# Fitting a nanobody to a cyanobacterial response regulator domain

How can one binder accommodate oily side chains and negative charges side by side? This site, on a response regulatory domain-containing protein from Cyanophyceae, mixes both across its helices and C-terminal tail. Nonpolar groups favor burial, while carboxylates need water or a polar partner.

Target sequence: MMSKKILVVDDDEAIREVIKSCLEELAAWEVLLAASGLEGLRIANSEPLDAILLDISMPEMNGIEMLRKLQENYPAREIPVFLLTGRVLSGDRQPFLQLPQVVGVIVKPFNAIKLVEQVAHCLGWKLEFL

Starting nanobody (VHH): QVQLVESGGGLVQAGDSLRLSCAASGLDFSIEIRGWFRQAPGREREFVASILSDSDKTYGTDSVKGRFAISRDNAKNTMYLQMNSLKPEDTAVYYCAAVVPLPNGRLKRYWGQGTQVTVSS

Predicted complex (target, then binder):
């Protein structure tokens, strides 16, 4: 069975591990983890990813800088990105929703089933939950 | 300790129906989703159907569409798989599965021991 490969970028280890558990246990997707935007870029440039879940709710511009740098490079600019955020996006983060690479926004805290459904729906992937 | 016990398997002829049951037991637990997988000899375990614990939303693989229906009875902590119009290719060991949230937010999958379904032509 061909599994999807997803990169999760979040500086919070507990959040990364929970998201990994949700995607692996509910959808059987392969999950790679990055603790920073720099690590995330390295992986995105070296692995054949089907999607990226990227936290931009941190006070630094780490996730936003990663998103900007993804746009600069083929084939990484073709990888669909979901933004992870602890709050409704507003102000200086609203323009990032307009980027064609950004296909959705996931607000923390999230429901495990809803997370998997949102990713699959936005990308047209068929779900076989469990 | 969560336990899942399947029942209702057996030997039937093509065109027959069977109803599988999966009873869940253990200390207080919350189940996110329950479902059925099957494994034919020499093949990988494959998804069949699943149902959410807090709604009537279900999911099912295309090969069983229109023939199998999953349901649940929360009062009995039991899930069912109604299998109609059975075919020889449905022959497999059927496994009940459940996904349970742990205190740290991670999920854990539990499996039953399986029940054999054999469909003869």
């Amino acid at each position: 069975m061909m599994s999807k490969k997803i990169l999760v970028v979040d500086d919070d280890e507990a959040i990364r591990e929970v998201i990994k558990s949700c995607l692996e246990e509910l959808a059987a997707w392969e999950v790679l983890l990055a603790a920073s935007g720099l690590e995330g870029l390295r992986i995105a440039n070296s692995e054949p990813l089907d999607a990226i879940l990227l936290d931009i709710s941190m006070p630094e511009m780490n996730g936003i800088e990663m998103l900007r740098k993804l746009q600069e490079n083929y084939p990484a600019r073709e990888i669909p990105v979901f933004l992870l955020t602890g709050r409704v996006l507003s102000g200086d983060r609203q323009p990032f929703l307009q980027l064609p690479q950004v296909v959705g926004v996931i607000v923390k805290p999230f429901n495990a089933i809803k997370l998997v459904e949102q990713v699959a729906h936005c990308l047209g992937w068929k779900l076989e939950f469990l | 300790q969560v336990q899942l016990v399947e029942s209702g398997g057996g030997l039937v002829q093509a065109g027959d129906s069977l109803r599988l049951s999966c009873a869940a037991s253990g200390l207080d637990f919350s189940i996110e989703i329950r479902g059925w997988f099957r494994q034919a000899p020499g093949r990988e375990r494959e998804f069949v159907a699943s149902i959410l614990s807090d709604s009537d939303k279900t999911y099912g693989t295309d090969s069983v569409k229109g023939r199998f229906a999953i349901s649940r009875d929360n009062a009995k902590n039991t899930m069912y798989l109604q299998m109609n119009s059975l075919k020889p290719e449905d022959t497999a060991v059927y496994y009940c599965a459940a996904v349970v949230p742990l205190p740290n937010g991670r999920l854990k999958r539990y499996w039953g021991q399986g029940t054999q379904v054999t469909v003869s032509s």

All structures and binding outcomes here come from computation, not experiment. Mutations are always in the nanobody, and numbering runs sequentially along each chain rather than following an antibody scheme.

## The helical face and its edges

Does Val99→Ala/Arg106→Thr do anything to binding at all? Yes, it is predicted to weaken it. In the starting CDR3, Val99 rests on target Leu26 and Leu130, while Arg106 lies along target Val18 and Ser21 and forms a salt bridge with Glu17. The mutant cannot be placed reliably, perhaps because shorter side chains give up both packing and charge pairing.

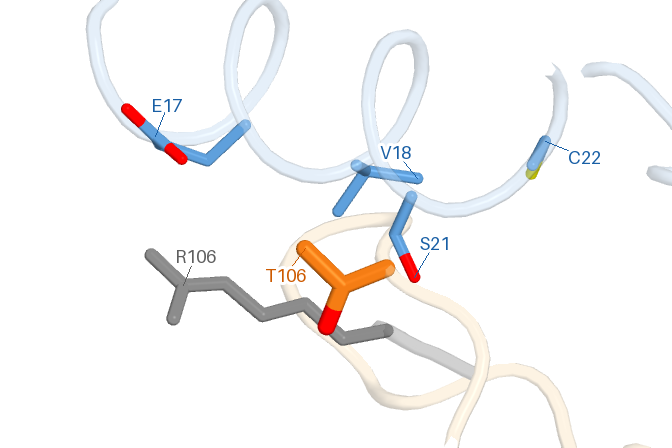
Arg106→Thr overlaid on the earlier pose near target Glu17, Val18 and Ser21, with the old side chain gray, the new one orange and target residues blue. The close-ups each come from a single predicted structure, whose polar contacts are dashed; a bond that most other predictions lack is treated as absent in the text.

Is Phe29→Asp/Ile33→Val/Pro101→Gln a neutral change? No, it brings a large predicted gain and becomes the running best. In CDR1, position 33 keeps target Leu130 but trades Phe129 for Leu26. Binder Asp29, like the phenylalanine, makes no lasting contact, and Gln101 only grazes target Ala112. Binder Leu52 gains target Phe129, while Lys57 and Tyr59 lose their bonds to target Glu117. The interface may settle more comfortably, but no single mutation can take the credit.

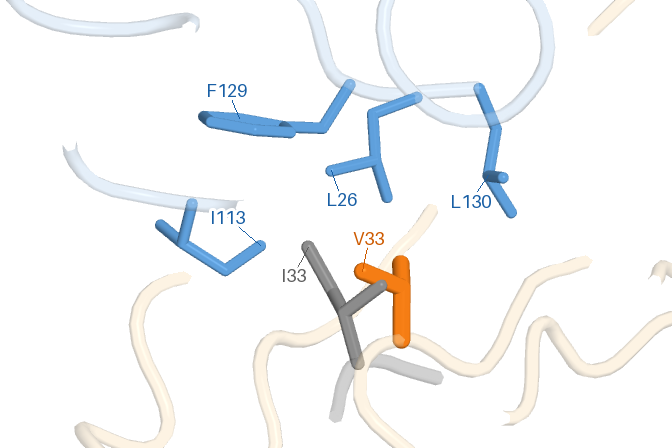
Ile33→Val beside target Leu26, Phe129 and Leu130.

Does Ser50→Pro/Val99→Ile/Leu107→Phe outperform the running best? No, its predicted binding is far poorer. Binder Ser50 hydrogen-bonds to the backbone of target Glu128 and Phe129, and Leu107 nestles among target Ser21, Cys22, Glu25, Leu26 and Ala112. No dependable pose emerges. Proline lacks the hydroxyl, and the two larger side chains may crowd the helix.

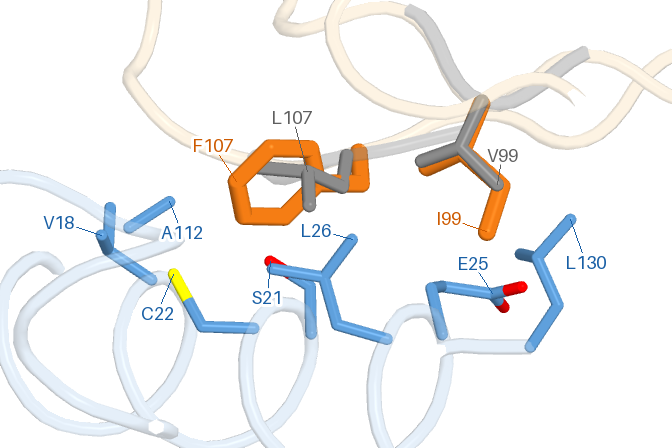
Leu107→Phe/Val99→Ile overlaid on the earlier pose near target Cys22, Glu25 and Leu26.

Would you expect Glu32→Leu/Arg34→Met to loosen the binder's hold? The model tightens it instead, and this mutant becomes the running best. Position 32 brushes target Ile113, and now Ala112 too, while position 34 still skims target Leu130. Shedding charges beside nonpolar residues may help, though such faint contacts explain little.

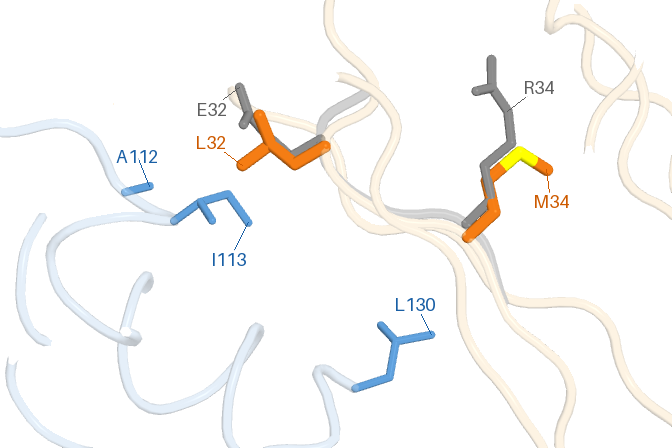
Glu32→Leu/Arg34→Met near target Ala112, Ile113 and Leu130.

Does Leu52→His/Tyr59→Ala/Val99→Lys affect binding? Yes, it weakens predicted binding sharply. In CDR2, Leu52 covers target Ile113 and Phe129, and Tyr59 lies along the tail. The mutant finds no convincing placement. It probably loses nonpolar packing, and Lys99 would bring a charge against target Leu26 and Leu130, despite having Glu25 nearby.

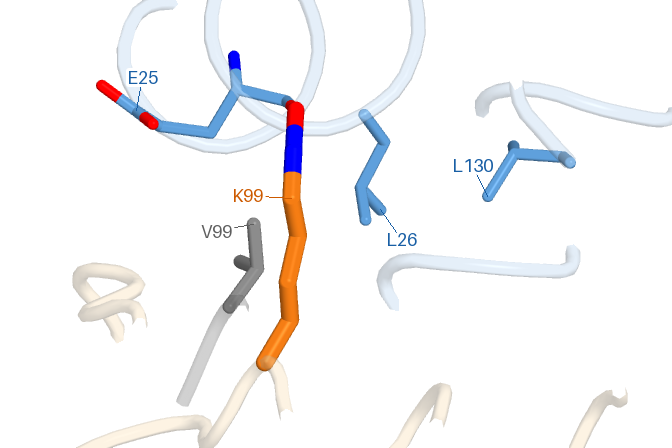
Val99→Lys near target Glu25, Leu26 and Leu130.

Is Leu52→Ile/Leu107→Pro harmless? No, it is predicted to be very damaging. Binder Ile52 keeps the leucine's partners, but Pro107 retains only target Ser21 and Cys22 and loses the backbone hydrogen bond to Ser21. Binder Arg109 also loses its salt bridge to target Glu25. Proline, short and lacking a backbone NH, is the likelier culprit.

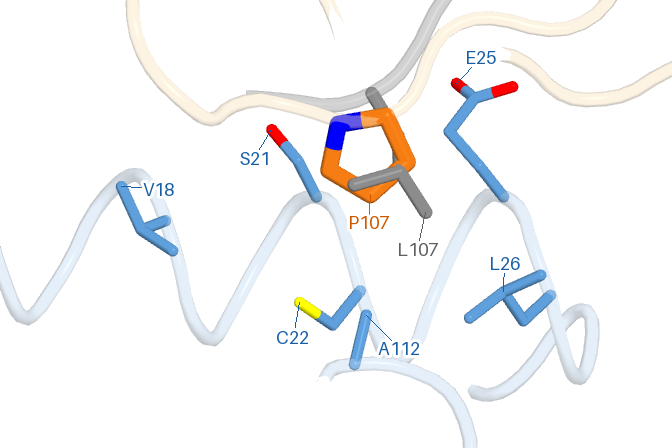
Leu107→Pro against target Ser21, Cys22, Glu25 and Leu26.

Does Leu107→Tyr/Arg109→Tyr beat the running best? No, it falls far behind in the prediction. Binder Arg109 grips target Glu25 through both a salt bridge and a hydrogen bond to its backbone. The mutant's position is unresolved, but tyrosine cannot supply that charge, and a ring may fit poorly where Leu107 sat.

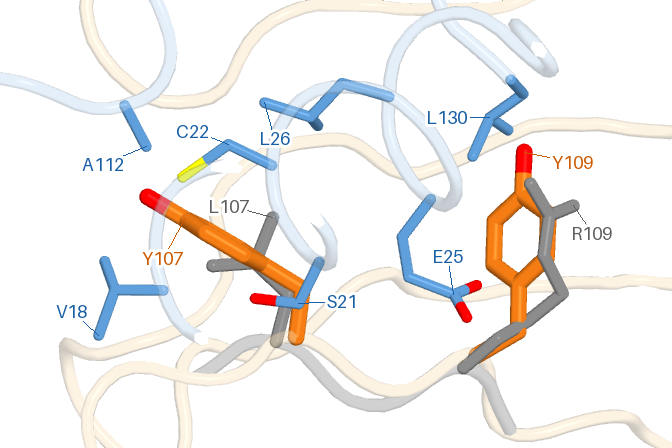
Leu107→Tyr/Arg109→Tyr overlaid on the earlier pose near target Ser21, Glu25 and Leu26.

## The tail and the neighboring helices

Should Ser50→Asp/Tyr59→Ala/Arg109→Ile loosen the hold? Yes, the modelled hold is much looser, with no trustworthy pose. Binder Ser50 and Tyr59 both engage the tail. Aspartate would put negative charge near target Glu128, alanine offers little reach, and isoleucine cannot pair with target Glu25. Any of these could contribute.

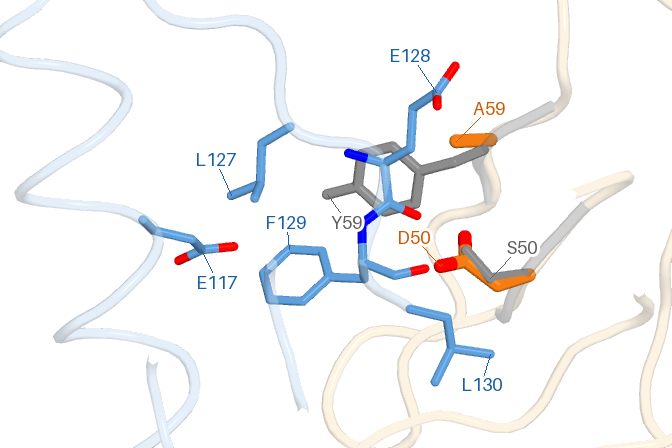
Tyr59→Ala/Ser50→Asp overlaid on the earlier pose beside target Leu127, Glu128, Phe129 and Leu130.

Does Tyr59→Leu/Ala97→Leu make any difference? Yes, predicted binding drops steeply. Binder Tyr59 spans target Leu127, Glu128 and Phe129, while Ala97 just reaches target Leu130. The mutant cannot be positioned with confidence. Leucine may be too bulky at 97, or may replace the tyrosine's contacts poorly.

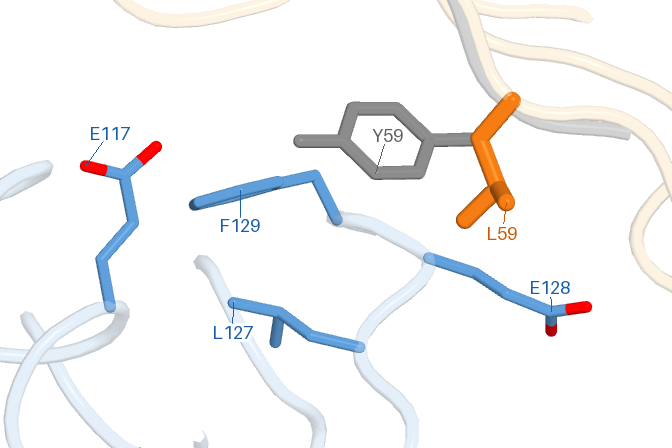
Tyr59→Leu overlaid on the earlier pose beside target Leu127, Glu128 and Phe129.

Is Val33→Ala/Ser53→Val/Arg106→Gly neutral? No, it is computed to be detrimental. Binder Ala33 still meets target Leu130, and position 53 has no consistent partner either way. Arg106 had lain against target Glu17 and Val18, whereas glycine merely grazes Val18 and Ser21. Losing that long side chain is a plausible cause, consistent with the earlier threonine mutant.

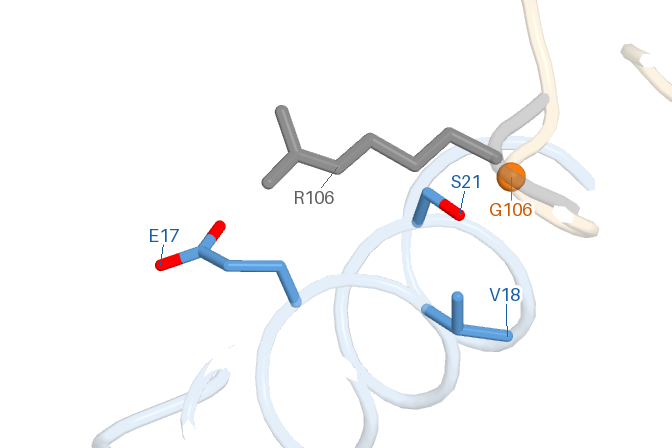
Arg106→Gly near target Glu17, Val18 and Ser21.

Does Ser50→His/Arg109→Ile improve on the running best? No, it is predicted to do much worse, and its pose is uncertain. Histidine may be too large for serine's place against the tail backbone, while isoleucine again removes the charge facing target Glu25.

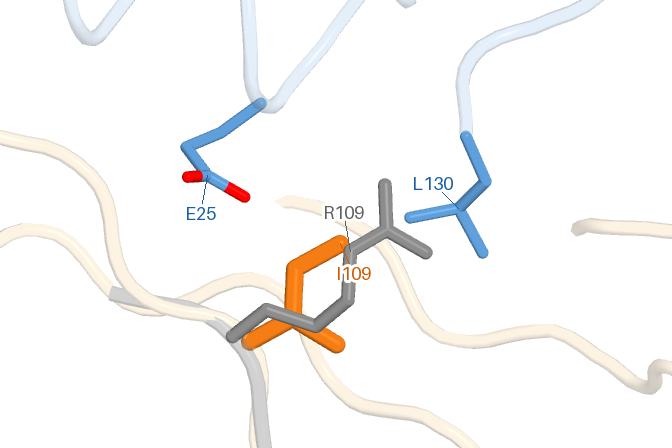
Arg109→Ile overlaid on the earlier pose near target Glu25 and Leu130.

Would Tyr59→Gln/Pro103→Ser/Gly105→Met relax the grip? No, the predicted grip is firmer, making this the running best. Binder Gln59 gives up tyrosine's packing along target Leu127 to Phe129, but lies against Leu130 and hydrogen-bonds to its backbone, which the alanine and leucine side chains could not do. Binder Met105 settles on target Val18, which glycine hardly reached, and position 103 stays out of contact. Binder Val33, Phe37 and Phe47 switch from target Leu130 to Phe129. The tail appears to reseat, though the mutations' separate contributions are unknown.

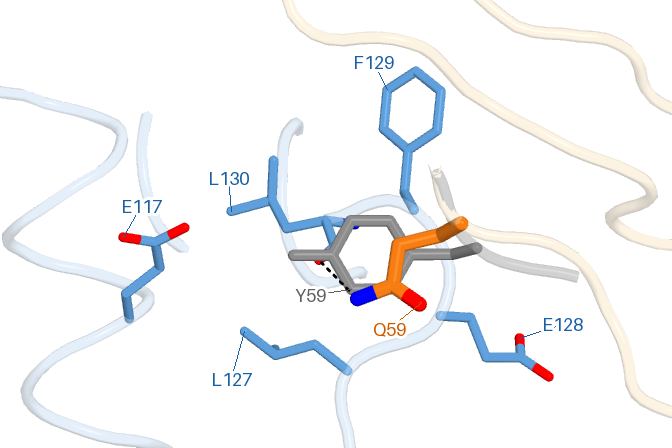
Tyr59→Gln beside target Leu127, Glu128, Phe129 and Leu130.

Does Leu32→Pro/Leu52→Pro/Val99→Ile alter binding? Yes, it greatly weakens it in the model, leaving no credible pose. Both binder leucines touch the target only lightly, around Ile113, so the prolines may act by distorting the binder's backbone. Isoleucine may also crowd Val99's place between target Glu25, Leu26 and Phe129.

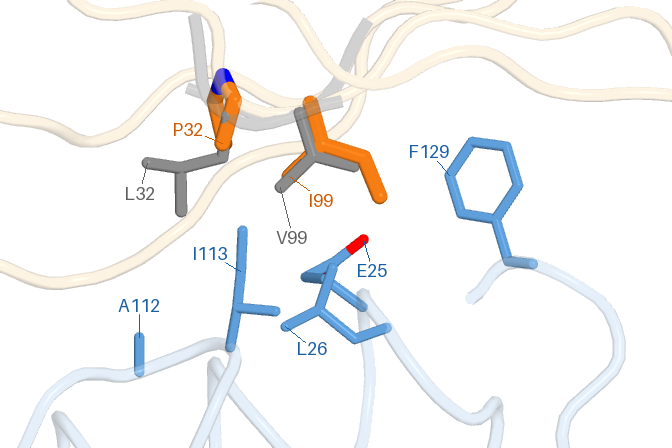
Val99→Ile/Leu32→Pro near target Leu26, Ile113 and Phe129.

Is Leu52→Tyr/Lys57→Leu/Asn104→His a neutral exchange? No, the predicted loss is large. Binder Tyr52 gains a hydrogen bond to target Glu117 and presses on Leu130, but Gln59 loses its bond to the Leu130 backbone. Binder Leu57 drops lysine's faint contacts with those two target residues, and position 104 still only brushes target Val18. The new bond may come at the cost of disturbing the tail.

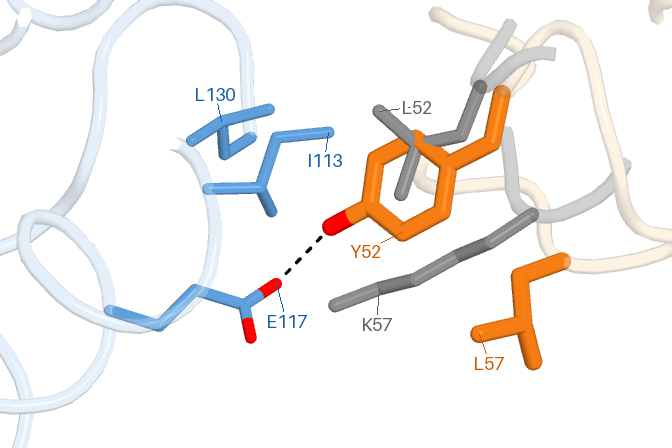
Leu52→Tyr/Lys57→Leu near target Ile113, Glu117 and Leu130.

Does Gly35→Ala/Ser50→Ile/Leu107→Tyr surpass the running best? No, it is predicted to bind far less well and yields no reliable arrangement. Binder Gly35 and Ser50 both border target Phe129, so added bulk could obstruct its ring. Isoleucine also forfeits serine's hydrogen bond, and tyrosine again may overfill Leu107's niche.

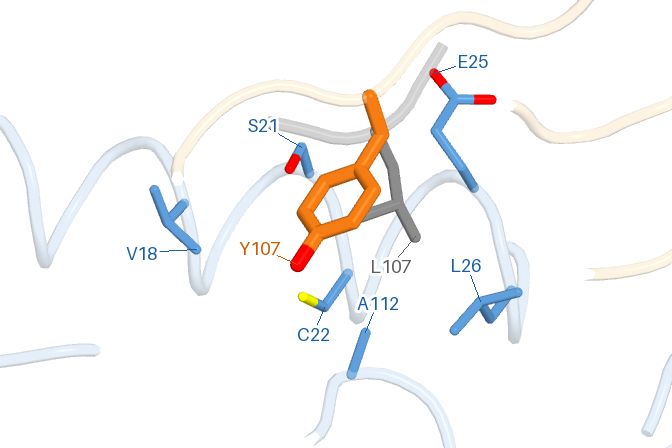
Leu107→Tyr overlaid on the earlier pose among target Ser21, Cys22, Glu25, Leu26 and Ala112.

## The whole interface

The best design carries Phe29→Asp/Glu32→Leu/Ile33→Val/Arg34→Met/Tyr59→Gln/Pro101→Gln/Pro103→Ser/Gly105→Met. Its interface is modelled with confidence, and its predicted binding is far better than the starting nanobody's.

Its sequence: QVQLVESGGGLVQAGDSLRLSCAASGLDDSILVMGWFRQAPGREREFVASILSDSDKTQGTDSVKGRFAISRDNAKNTMYLQMNSLKPEDTAVYYCAAVVQLSNMRLKRYWGQGTQVTVSS

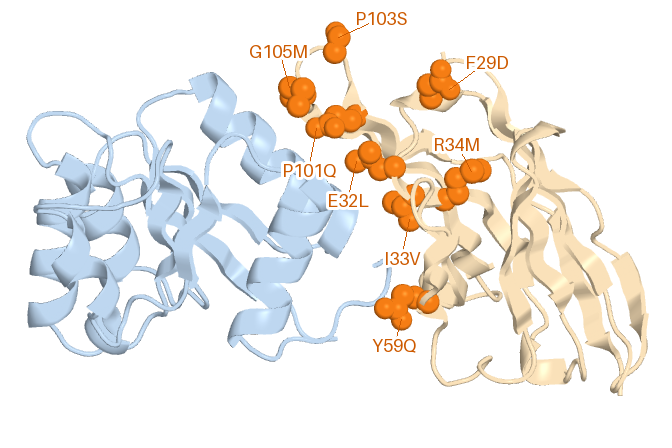
The final complex, with the target pale blue, the binder pale orange and side chains that differ from the start as orange spheres.

What does this target want from a binder? At the tail, the predictions favor a nonpolar cradle of binder Val33, Phe37, Phe47 and Val99 around target Phe129, with a small Ser50 and a polar Gln59 hydrogen-bonding to the target backbone. On the helix, they favor Leu107, its backbone bonded to target Ser21, a positive Arg109 facing target Glu25, and long side chains such as Met105 and Arg106 over target Val18.

The predictions disfavor proline or aromatic rings at binder position 107, losing either arginine, and replacing Ser50, Leu52 or Val99 with any of the residues tried. Every mutant combined several changes, so these preferences remain inferences about individual positions.